# Trials on an antibody Fv against a YolD-like protein

The target is the YolD-like family protein from Bacillaceae. Every structure and every effect on binding described here is a computer prediction; none has been measured in the laboratory.

Target sequence: MQQDRGSIKWTSLMLPEHVDLLRNLWQEDKKTSKPILDPQEIEIINDQLIYAYKQQHSVALTVYKDHAVNDYIGTIIKLDKNTNHVSLQLNKYEEVTVNFKNIISISPK

Starting antibody Fv, with each chain numbered sequentially from its first residue: VH: QVKLVQSGAEVKKPGASVKVSCKASGYKGKNLKIAWVRQAPGQGLEWIGEIKAEYGIANYAQKFQGRATMTADTSTSTVYMELSSLRSEDTAVYYCARLTTFNNIADVWGQGTTVTVSS VL: DIQMTQSPSSLSASVGDRVTITCQASQDIGIKLNWYQQKPGKAPKLLIYYARILKSGVPSRFSGSGSGTDYTFTISSLQPEDIATYYCQQNDSLPRTFGGGTKVEIK

The two are predicted to dock like this:
């Protein structure tokens, strides 16, 4: 279905990025079930994880576990292929460790 | 492994329409997103638009607004791009590309479909 | 629409040479820039995304840098199989837009 809110001319003061944001939020509500990522998408996630670890820059990880989505922002301090775990330093006092299989998205911060 | 398989070459007369298909063979997800890009002979790449198959939501470059229509058949993981009112300058190779679910990275490309518009 | 200005439009270099291609966006796109390689008669192939991240399986002689509006693509040591046309593409805003391409040839 095409939602053409942009055709509501002068009465819409939404910038293009606001339209994209609202569209994304609406789609996030519909994606509360776990997305199925094919091996090629998982390879993209792995590339980003390795790059971010090597560069020690901050990332946002989106993790799906127990029917919940959690976002973690921090620096990757450990990539453990033997246990399939990723450890993220959130701040001075907090770390989180997540299973590789539960990571559905990674983005730079 | 996801592979994009496109329909075969087309020869059309000016004023006609063409409908190109793109099947995402091996795709198992619920968030198939496909971009369409064309390339006229000797020219660069031109983005036509993209579709979120499960929602039927498409976005088009202004140049194609009103002439391009993208649709999807989610039961077969196939998307379609129809271009109407064809002109000779629409002669090009038409590519589909799979966009990753969250980052919109075009990581898998179809083989291309040659569309020739001649009188 | 975001204009992507890519230069040069073509270049010739010898095997082993360092090749540099630039891309400039008409507005800030952050790091949301992709680089593609296209060989004659073939579909484009993604080499680099987020301006700097090399896709798995792509040789390490390829690299990318930049953020904001100015981006650079580099082949550290040109090989015969690198004869192709290279395109930048912004992935920040709809419509997505490509640079004009850079045709790379061997002298």
């Amino acid at each position: 279905m095409q939602q053409d809110r942009g055709s509501i001319k002068w009465t819409s003061l939404m910038l293009p990025e606001h339209v994209d944001l609202l569209r994304n939020l609406w789609q996030e509500d519909k994606k509360t079930s776990k997305p199925i990522l094919d091996p090629q998408e998982i390879e993209i996630i792995n590339d980003q994880l390795i790059y971010a670890y090597k560069q020690q820059h901050s990332v946002a990880l989106t993790v799906y576990k127990d029917h919940a989505v959690n976002d973690y922002i921090g620096t990757i301090i450990k990539l453990d292929k033997n246990t399939n775990h990723v450890s993220l330093q959130l701040n001075k006092y907090e770390e989180v460790t997540v299973n590789f299989k539960n990571i559905i998205s990674i983005s730079p911060k | 492994q996801v592979k994009l398989v496109q329909s075969g070459a087309e020869v059309k007369k000016p004023g006609a329409s063409v409908k190109v298909s793109c099947k995402a063979s091996g795709y198992k997800g619920k968030n198939l997103k496909i971009a369409w890009v064309r390339q006229a002979p000797g020219q660069g790449l031109e983005w036509i638009g993209e579709i979120k198959a499960e929602y039927g939501i498409a976005n088009y470059a202004q140049k194609f607004q009103g002439r391009a229509t993208m649709t999807a058949d989610t039961s077969t993981s196939t998307v379609y791009m129809e271009l109407s009112s064809l002109r000779s300058e629409d002669t090009a190779v038409y590519y589909c590309a799979r966009l990753t679910t969250f980052n919109n990275i075009a990581d898998v490309w179809g083989q291309g479909t040659t569309v020739t518009v001649s009188s | 629409d975001i204009q992507m200005t890519q230069s040069p439009s073509s270049l010739s270099a010898s095997v082993g040479d360092r090749v540099t291609i630039t891309c400039q966006a008409s507005q800030d796109i952050g790091i949301k820039l992709n680089w593609y390689q296209q060989k004659p008669g073939k579909a484009p192939k993604l080499l680099i995304y987020y301006a700097r991240i090399l896709k798995s399986g792509v040789p390490s002689r390829f690299s990318g840098s930049g953020s904001g509006t100015d981006y650079t693509f580099t082949i550290s040591s040109l090989q015969p199989e690198d004869i192709a046309t290279y395109y930048c593409q912004q992935n920040d805003s709809l419509p997505r837009t490509f640079g004009g391409g850079t045709k790379v040839e061997i002298k």

## VH G29I with VL K55Q

What happens if Gly29 in CDR-H1 becomes Ile while Lys55 in CDR-L2 becomes Gln? The pair is predicted to be strongly harmful, so the starting design remains the reference. There, VL Lys55 lies against target Ile44, while VH Gly29 only grazes target Ile36. With both substitutions, the model no longer places either residue on the target with confidence. Gln is neutral, so losing a positive charge close to target Glu43 may contribute, though the trial cannot separate the two changes.

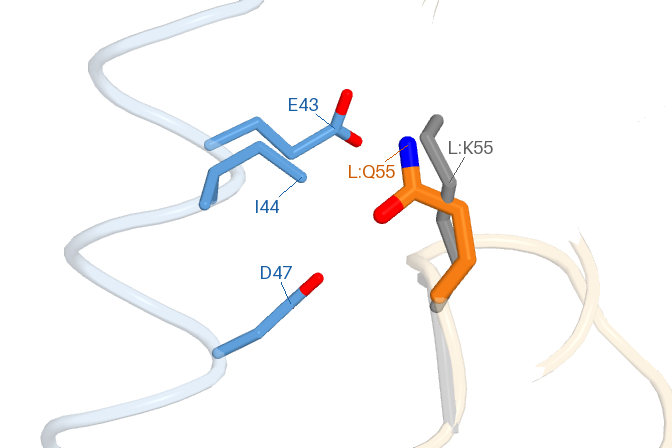
VL K55Q laid onto the earlier design's pose, near target Glu43, Ile44 and Asp47, with the old side chain gray, the new one orange and the target's residues blue. These views use one predicted model apiece and draw its polar contacts as dashes; the text counts only contacts that most of the models share.

## VH N31Y with VL Y50T

Can CDR-H1 take a Tyr at position 31 while CDR-L2 gives one up at position 50? Computed binding goes down sharply, and the reference is unchanged. VH Asn31 has no lasting contact to lose, but VL Tyr50 packs against target Gln48 and Pro108, and the variant has no reliable placement. Thr is smaller than Tyr and has no aromatic ring, which probably weakens that packing. How much the new Tyr31 adds to the damage is unknown.

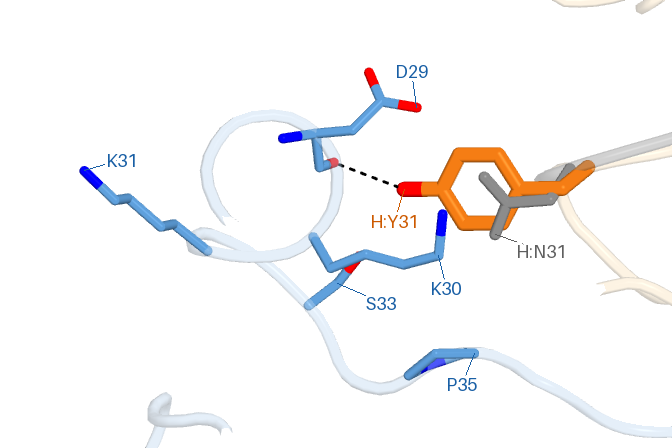
VH N31Y, with target Asp29, Lys30, Lys31, Ser33 and Pro35.

## VH K52Q and I105T with VL I53L

How does the design respond to Gln at VH position 52 (CDR-H2), Thr at VH position 105 (CDR-H3) and Leu at VL position 53 (CDR-L2)? Predicted affinity is much lower, and the reference holds. Before the change, VL Ile53 packs on target Tyr51, VH Ile105 lightly approaches target Ile44, and VH Lys52 makes no stable contact. Afterwards the model gives no dependable position for any of them. Ile and Leu are so alike that the contacts do not explain so large a loss, and no single substitution can be blamed.

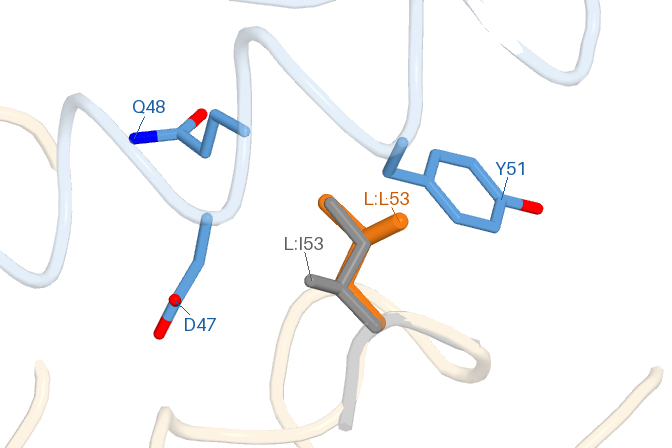
VL I53L laid onto the earlier design's pose, with target Asp47, Gln48 and Tyr51.

## VH T101R with D107N

What do two changes in CDR-H3, Thr101 to Arg and Asp107 to Asn, do together? The predicted effect is positive, and the double variant becomes the reference. VH Thr101 had hydrogen bonds to target Glu41, one of them from its backbone. Arg101 instead forms a salt bridge with Glu41, and its side chain hydrogen-bonds to the backbone of target Ile36. VH Asp107 had only slight contacts, whereas the Asn107 side chain hydrogen-bonds to the backbone of target Gln40. A likely reason is charge: the pair adds a positive group beside Glu41 and removes a negative one.

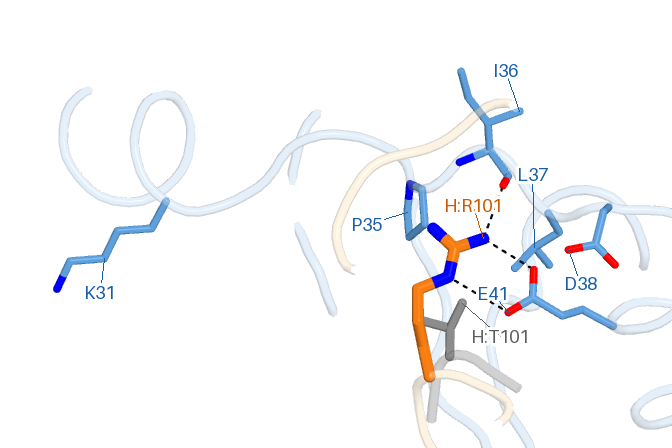
VH T101R, with target Lys31, Pro35, Ile36, Leu37, Asp38 and Glu41.

## VH R101Y and F102W with VL S56R

Would Tyr and Trp at VH positions 101 and 102, plus Arg at VL position 56 in CDR-L2, suit the same site? This combination is expected to reduce affinity greatly, so the reference is kept. In it, VH Arg101 bridges to target Glu41, VH Phe102 packs on target Ser105, and the VL Ser56 backbone hydrogen-bonds to target Asp47. None of these contacts can be confidently modelled in the variant. Trp and Arg are both larger than the residues they replace, so crowding is one possible cause.

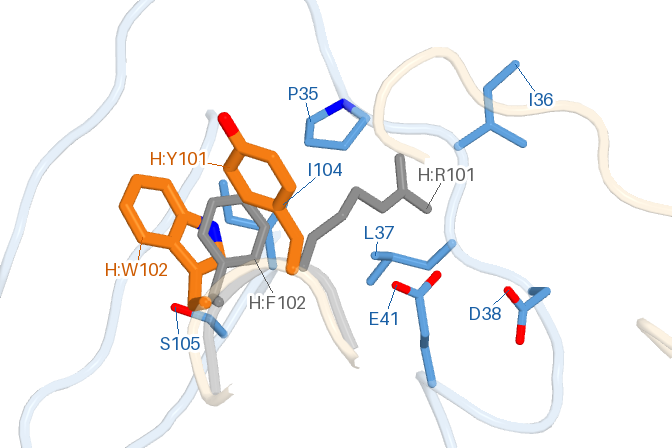
VH R101Y and F102W laid onto the earlier design's pose, with target Pro35, Ile36, Leu37, Asp38, Glu41, Ile104 and Ser105.

## VH F102G with VL Y49I and R52Q

What if VH Phe102 shrinks to Gly, while VL Tyr49 (framework) becomes Ile and VL Arg52 (CDR-L2) becomes Gln? Predicted affinity is higher, and all three substitutions carry forward. Some contacts disappear: Gly102 scarcely meets target Ser105, and Ile49 keeps its packing on target Gln48 but loses Tyr49's packing on Ile44 and its hydrogen bonds to Ile44 and Asp47. Gln52 still packs on target Tyr51 and now hydrogen-bonds to it as well. That added polar contact may help offset the losses, but the gain belongs to the trio.

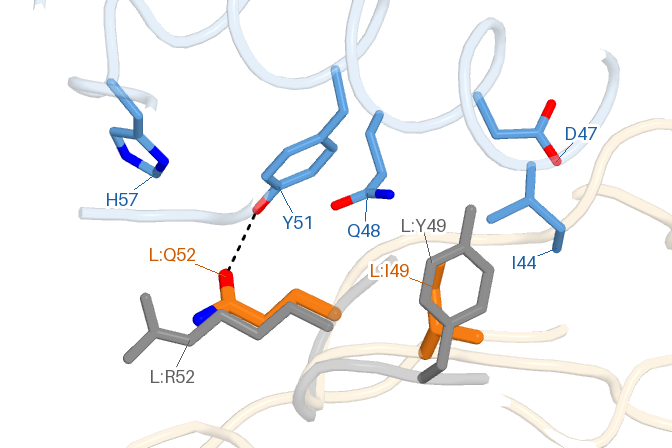
VL Y49I and R52Q, with target Ile44, Asp47, Gln48, Tyr51 and His57.

## VH K28R with E54L

Does it matter if Lys28 in CDR-H1 becomes Arg and Glu54 in CDR-H2 becomes Leu? The pair is predicted to be harmless, with no clear gain, and the reference stands. VH Lys28 packs on target Ile36, a contact that Arg28 mostly gives up. Position 54 has no stable contact with either residue. Arg keeps the positive charge of Lys, which may be why so little changes.

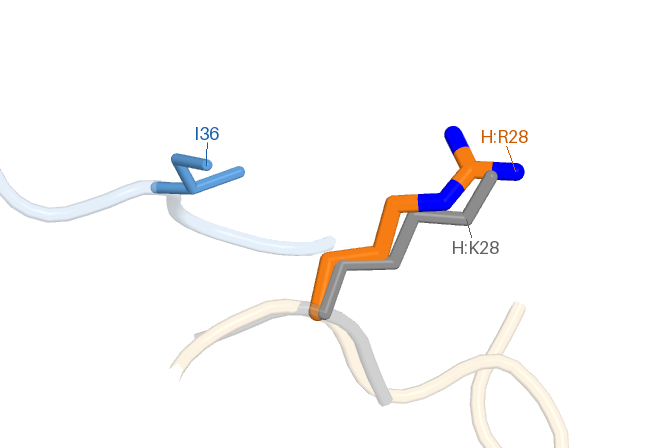
VH K28R, with target Ile36.

## VH K28R with K52N and Y55D

What if the same Lys28 to Arg change is joined by Asn at position 52 and Asp at position 55, both in CDR-H2? Computed binding is again about level, and nothing is carried forward. Arg28 loses the packing on target Ile36, while positions 52 and 55 make no steady contact before or after. These two CDR-H2 positions appear to sit away from the working interface, which would fit the flat result.

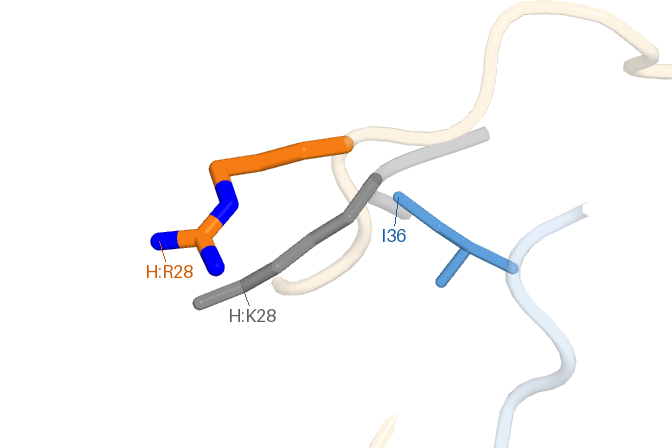
VH K28R in this combination, with target Ile36.

## VH N103D with N107S

Can two Asn residues in CDR-H3 be replaced, position 103 by Asp and position 107 by Ser? The pair is predicted to be harmful, and the reference remains. The VH Asn103 side chain hydrogen-bonds to the backbone of target Ile106; Asp103 bonds to target Gln48 instead. The VH Asn107 side chain hydrogen-bonds to the backbone of target Gln40 and packs on Ile44, but Ser107 only touches Ile44 lightly. Ser is shorter than Asn, which probably costs it this reach.

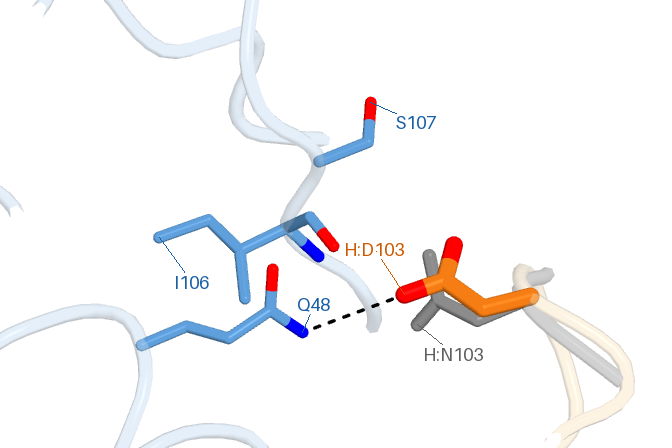
VH N103D, the old binder laid onto the new pose, with target Gln48, Ile106 and Ser107.

## VH N31D with I57V

What can Asp at VH position 31 (CDR-H1) and Val at position 57 (CDR-H2) do? Together they are expected to enhance affinity, and this variant becomes the reference. Neither position has a steady target contact before or after. The one recorded gain is elsewhere, where VH Arg101 now also packs on target Glu41. The contacts do not explain the improvement, and it cannot be assigned to either substitution.

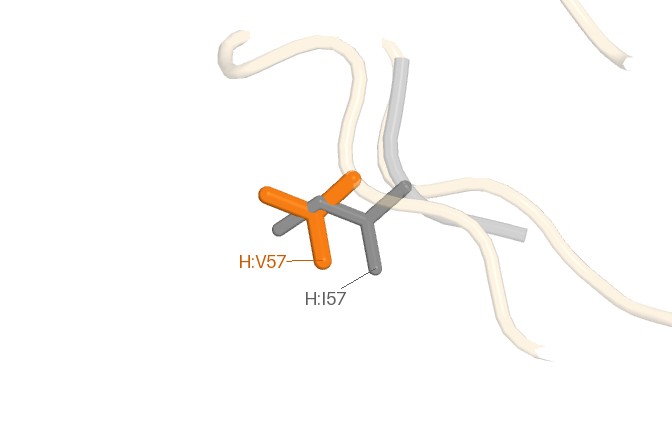
VH I57V, with no target residue close enough to be drawn.

## VH Y27S with VL Y50M

Are the Tyr residues at VH position 27 (CDR-H1) and VL position 50 (CDR-L2) replaceable by Ser and Met? Predicted affinity is lower, and the reference is retained. VH Tyr27 had only a marginal contact with target Asp38, which Ser27 lacks. VL Met50 still packs on target Gln48 and Pro108, as Tyr50 did, but without an aromatic ring, which may matter. Elsewhere, VH Arg101 loses its salt bridge with target Glu41.

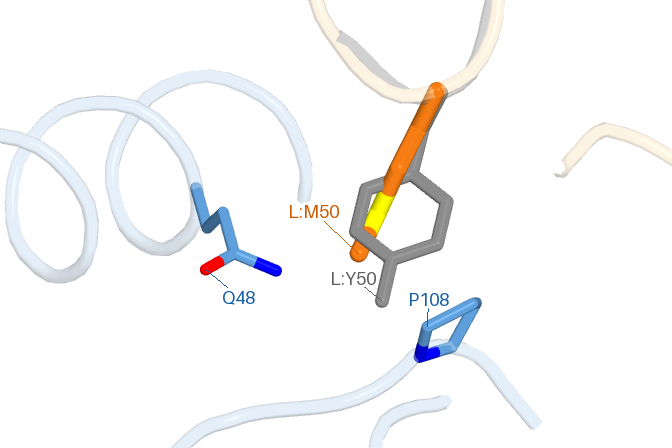
VL Y50M, the old binder laid onto the new pose, with target Gln48 and Pro108.

## VH R101L with VL K55R

What if VH Arg101 gives up its charge to become Leu, while VL Lys55 becomes Arg? The predicted effect is close to neutral, and the reference does not change. VH Leu101 keeps the backbone hydrogen bond to target Glu41 and packs on it, but loses the salt bridge and the packing on Pro35 and Ile104. VL Arg55 keeps Lys55's salt bridge with target Glu43 and adds one with Asp47. One charge pair gained may balance one lost, though the modelled pose also shifts.

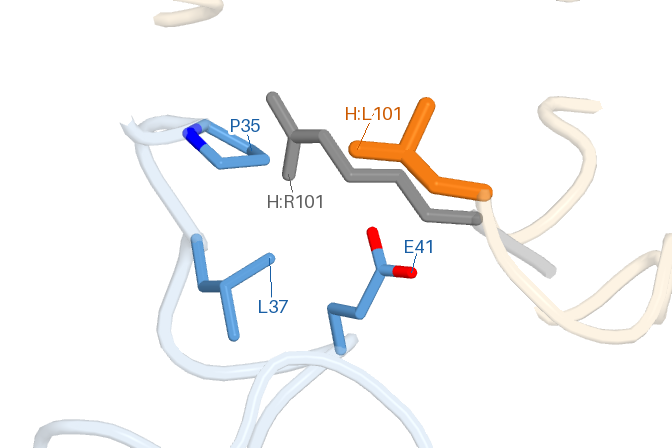
VH R101L, the old binder laid onto the new pose, with target Pro35, Leu37 and Glu41.

## VH R98V and R101N with VL I49F

How does the interface fare with Val and Asn in place of two CDR-H3 Arg residues, at VH positions 98 and 101, and Phe at VL position 49? Computed binding goes down steeply, and the reference stays. VH Arg98 had salt bridges with target Asp38 and Glu41; Val98 has none. Asn101 keeps only the backbone hydrogen bond to Glu41. VL Phe49 actually packs more widely, on target Ile44, Asp47 and Gln48. Losing two positive charges facing acidic residues is the likeliest cause, but the three changes are not separated.

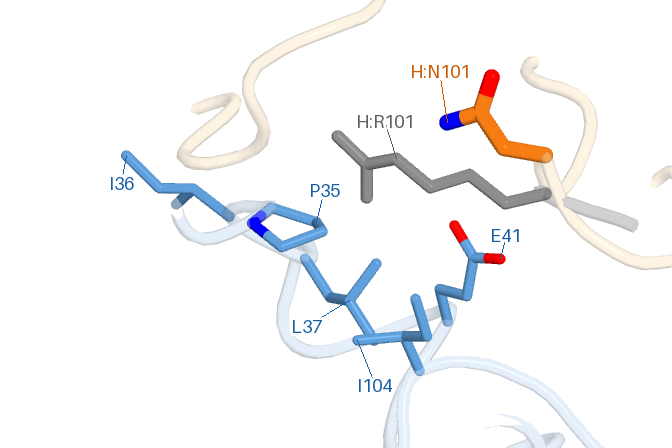
VH R101N, with target Pro35, Ile36, Leu37, Glu41 and Ile104.

## VH K28R with VL I31T

What follows when VH Lys28 becomes Arg and VL Ile31, in CDR-L1, becomes Thr? The combination is expected to reduce affinity, so the reference is kept. VH Arg28 still packs on target Ile36. VL Ile31 packs on target Pro108, whereas Thr31 hardly reaches it, and VH Arg101 loses its salt bridge with target Glu41. Thr is smaller and more polar than Ile, so weaker greasy packing is a plausible reason. K28R was neutral in two earlier pairings, which points suspicion at I31T without proving it.

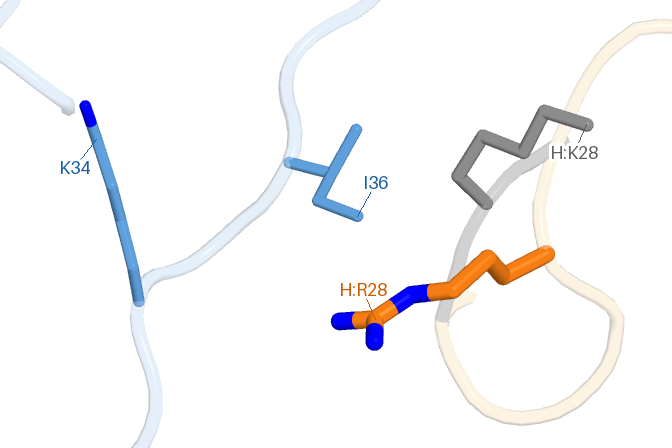
VH K28R in this combination, with target Lys34 and Ile36.

## VL Y50V with I53L

Can CDR-L2 work with Val at position 50 and Leu at position 53? The predicted effect is negative, and the reference is unchanged. Val50 keeps the packing on target Pro108 but loses Tyr50's packing on Gln48. Leu53 packs on target Asp47, Gln48 and Tyr51, just as Ile53 did. The smaller Val is therefore the likelier weak point, although the two were changed together.

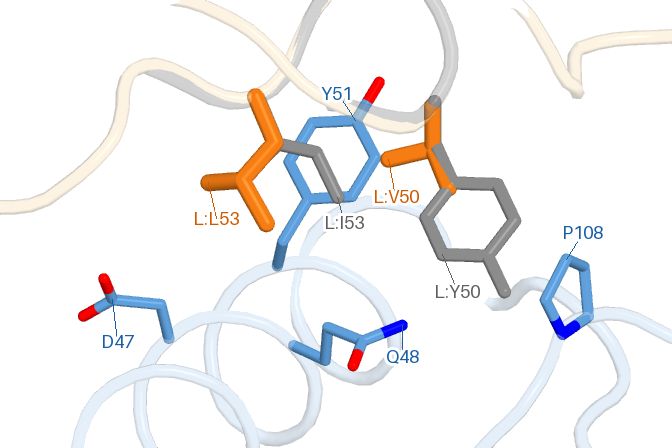
VL Y50V and I53L, the old binder laid onto the new pose, with target Asp47, Gln48, Tyr51 and Pro108.

## The best design

The overall best is the variant that brought in VH N31D and I57V. It also carries VH T101R, F102G and D107N, and VL Y49I and R52Q. Its predicted affinity is far higher than the starting design's.

Final design: VH: QVKLVQSGAEVKKPGASVKVSCKASGYKGKDLKIAWVRQAPGQGLEWIGEIKAEYGVANYAQKFQGRATMTADTSTSTVYMELSSLRSEDTAVYYCARLTRGNNIANVWGQGTTVTVSS VL: DIQMTQSPSSLSASVGDRVTITCQASQDIGIKLNWYQQKPGKAPKLLIIYAQILKSGVPSRFSGSGSGTDYTFTISSLQPEDIATYYCQQNDSLPRTFGGGTKVEIK

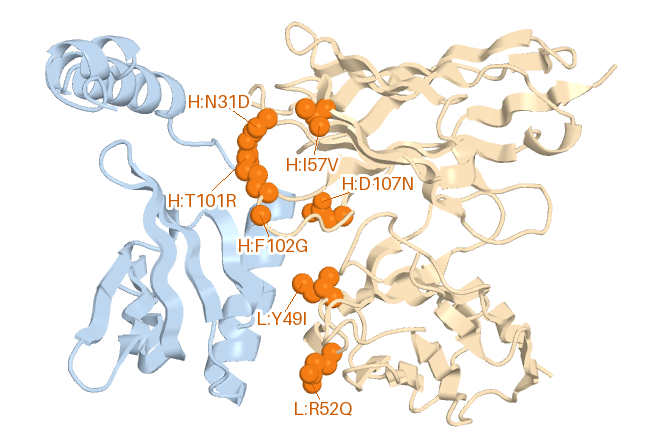
The whole final complex, with the target pale blue, the binder pale orange and the side chains that differ from the start shown as orange spheres.

## What this target wants from a binder

The predictions favor positive charge facing the target's acidic patch. VH Arg98 and Arg101 pair with Asp38 and Glu41, and VL Lys55 pairs with Glu43. Losing both VH Arg residues at once, along with a VL change, goes with a large predicted loss. Yet Leu at 101 is tolerated when VL Arg55 accompanies it, so Arg101 looks useful rather than essential. At VL position 55, Arg is tolerated, while neutral Gln appears only in a poor pair.

Asn suits VH positions 103 and 107, where its side chain reaches the target's backbone at Ile106 and Gln40. Replacing both together is predicted to hurt.

On the light chain, the predictions favor keeping Tyr at position 50, beside Gln48 and Pro108: Thr, Met and Val all appear in weaker variants, always with a partner change. Ile is the safer choice at positions 31 and 53, though neither was tested alone. Gln at position 52 and Ile at position 49 belong to a favorable trio.

Avoid assuming that more bulk or more contact means better binding. Gly at VH position 102 sits in an improved design and Trp in a poor one, while the wider packing of VL Phe49 does not rescue its variant. Finally, VH positions 31 and 57 are a reminder that a predicted gain can arise where no contact explains it.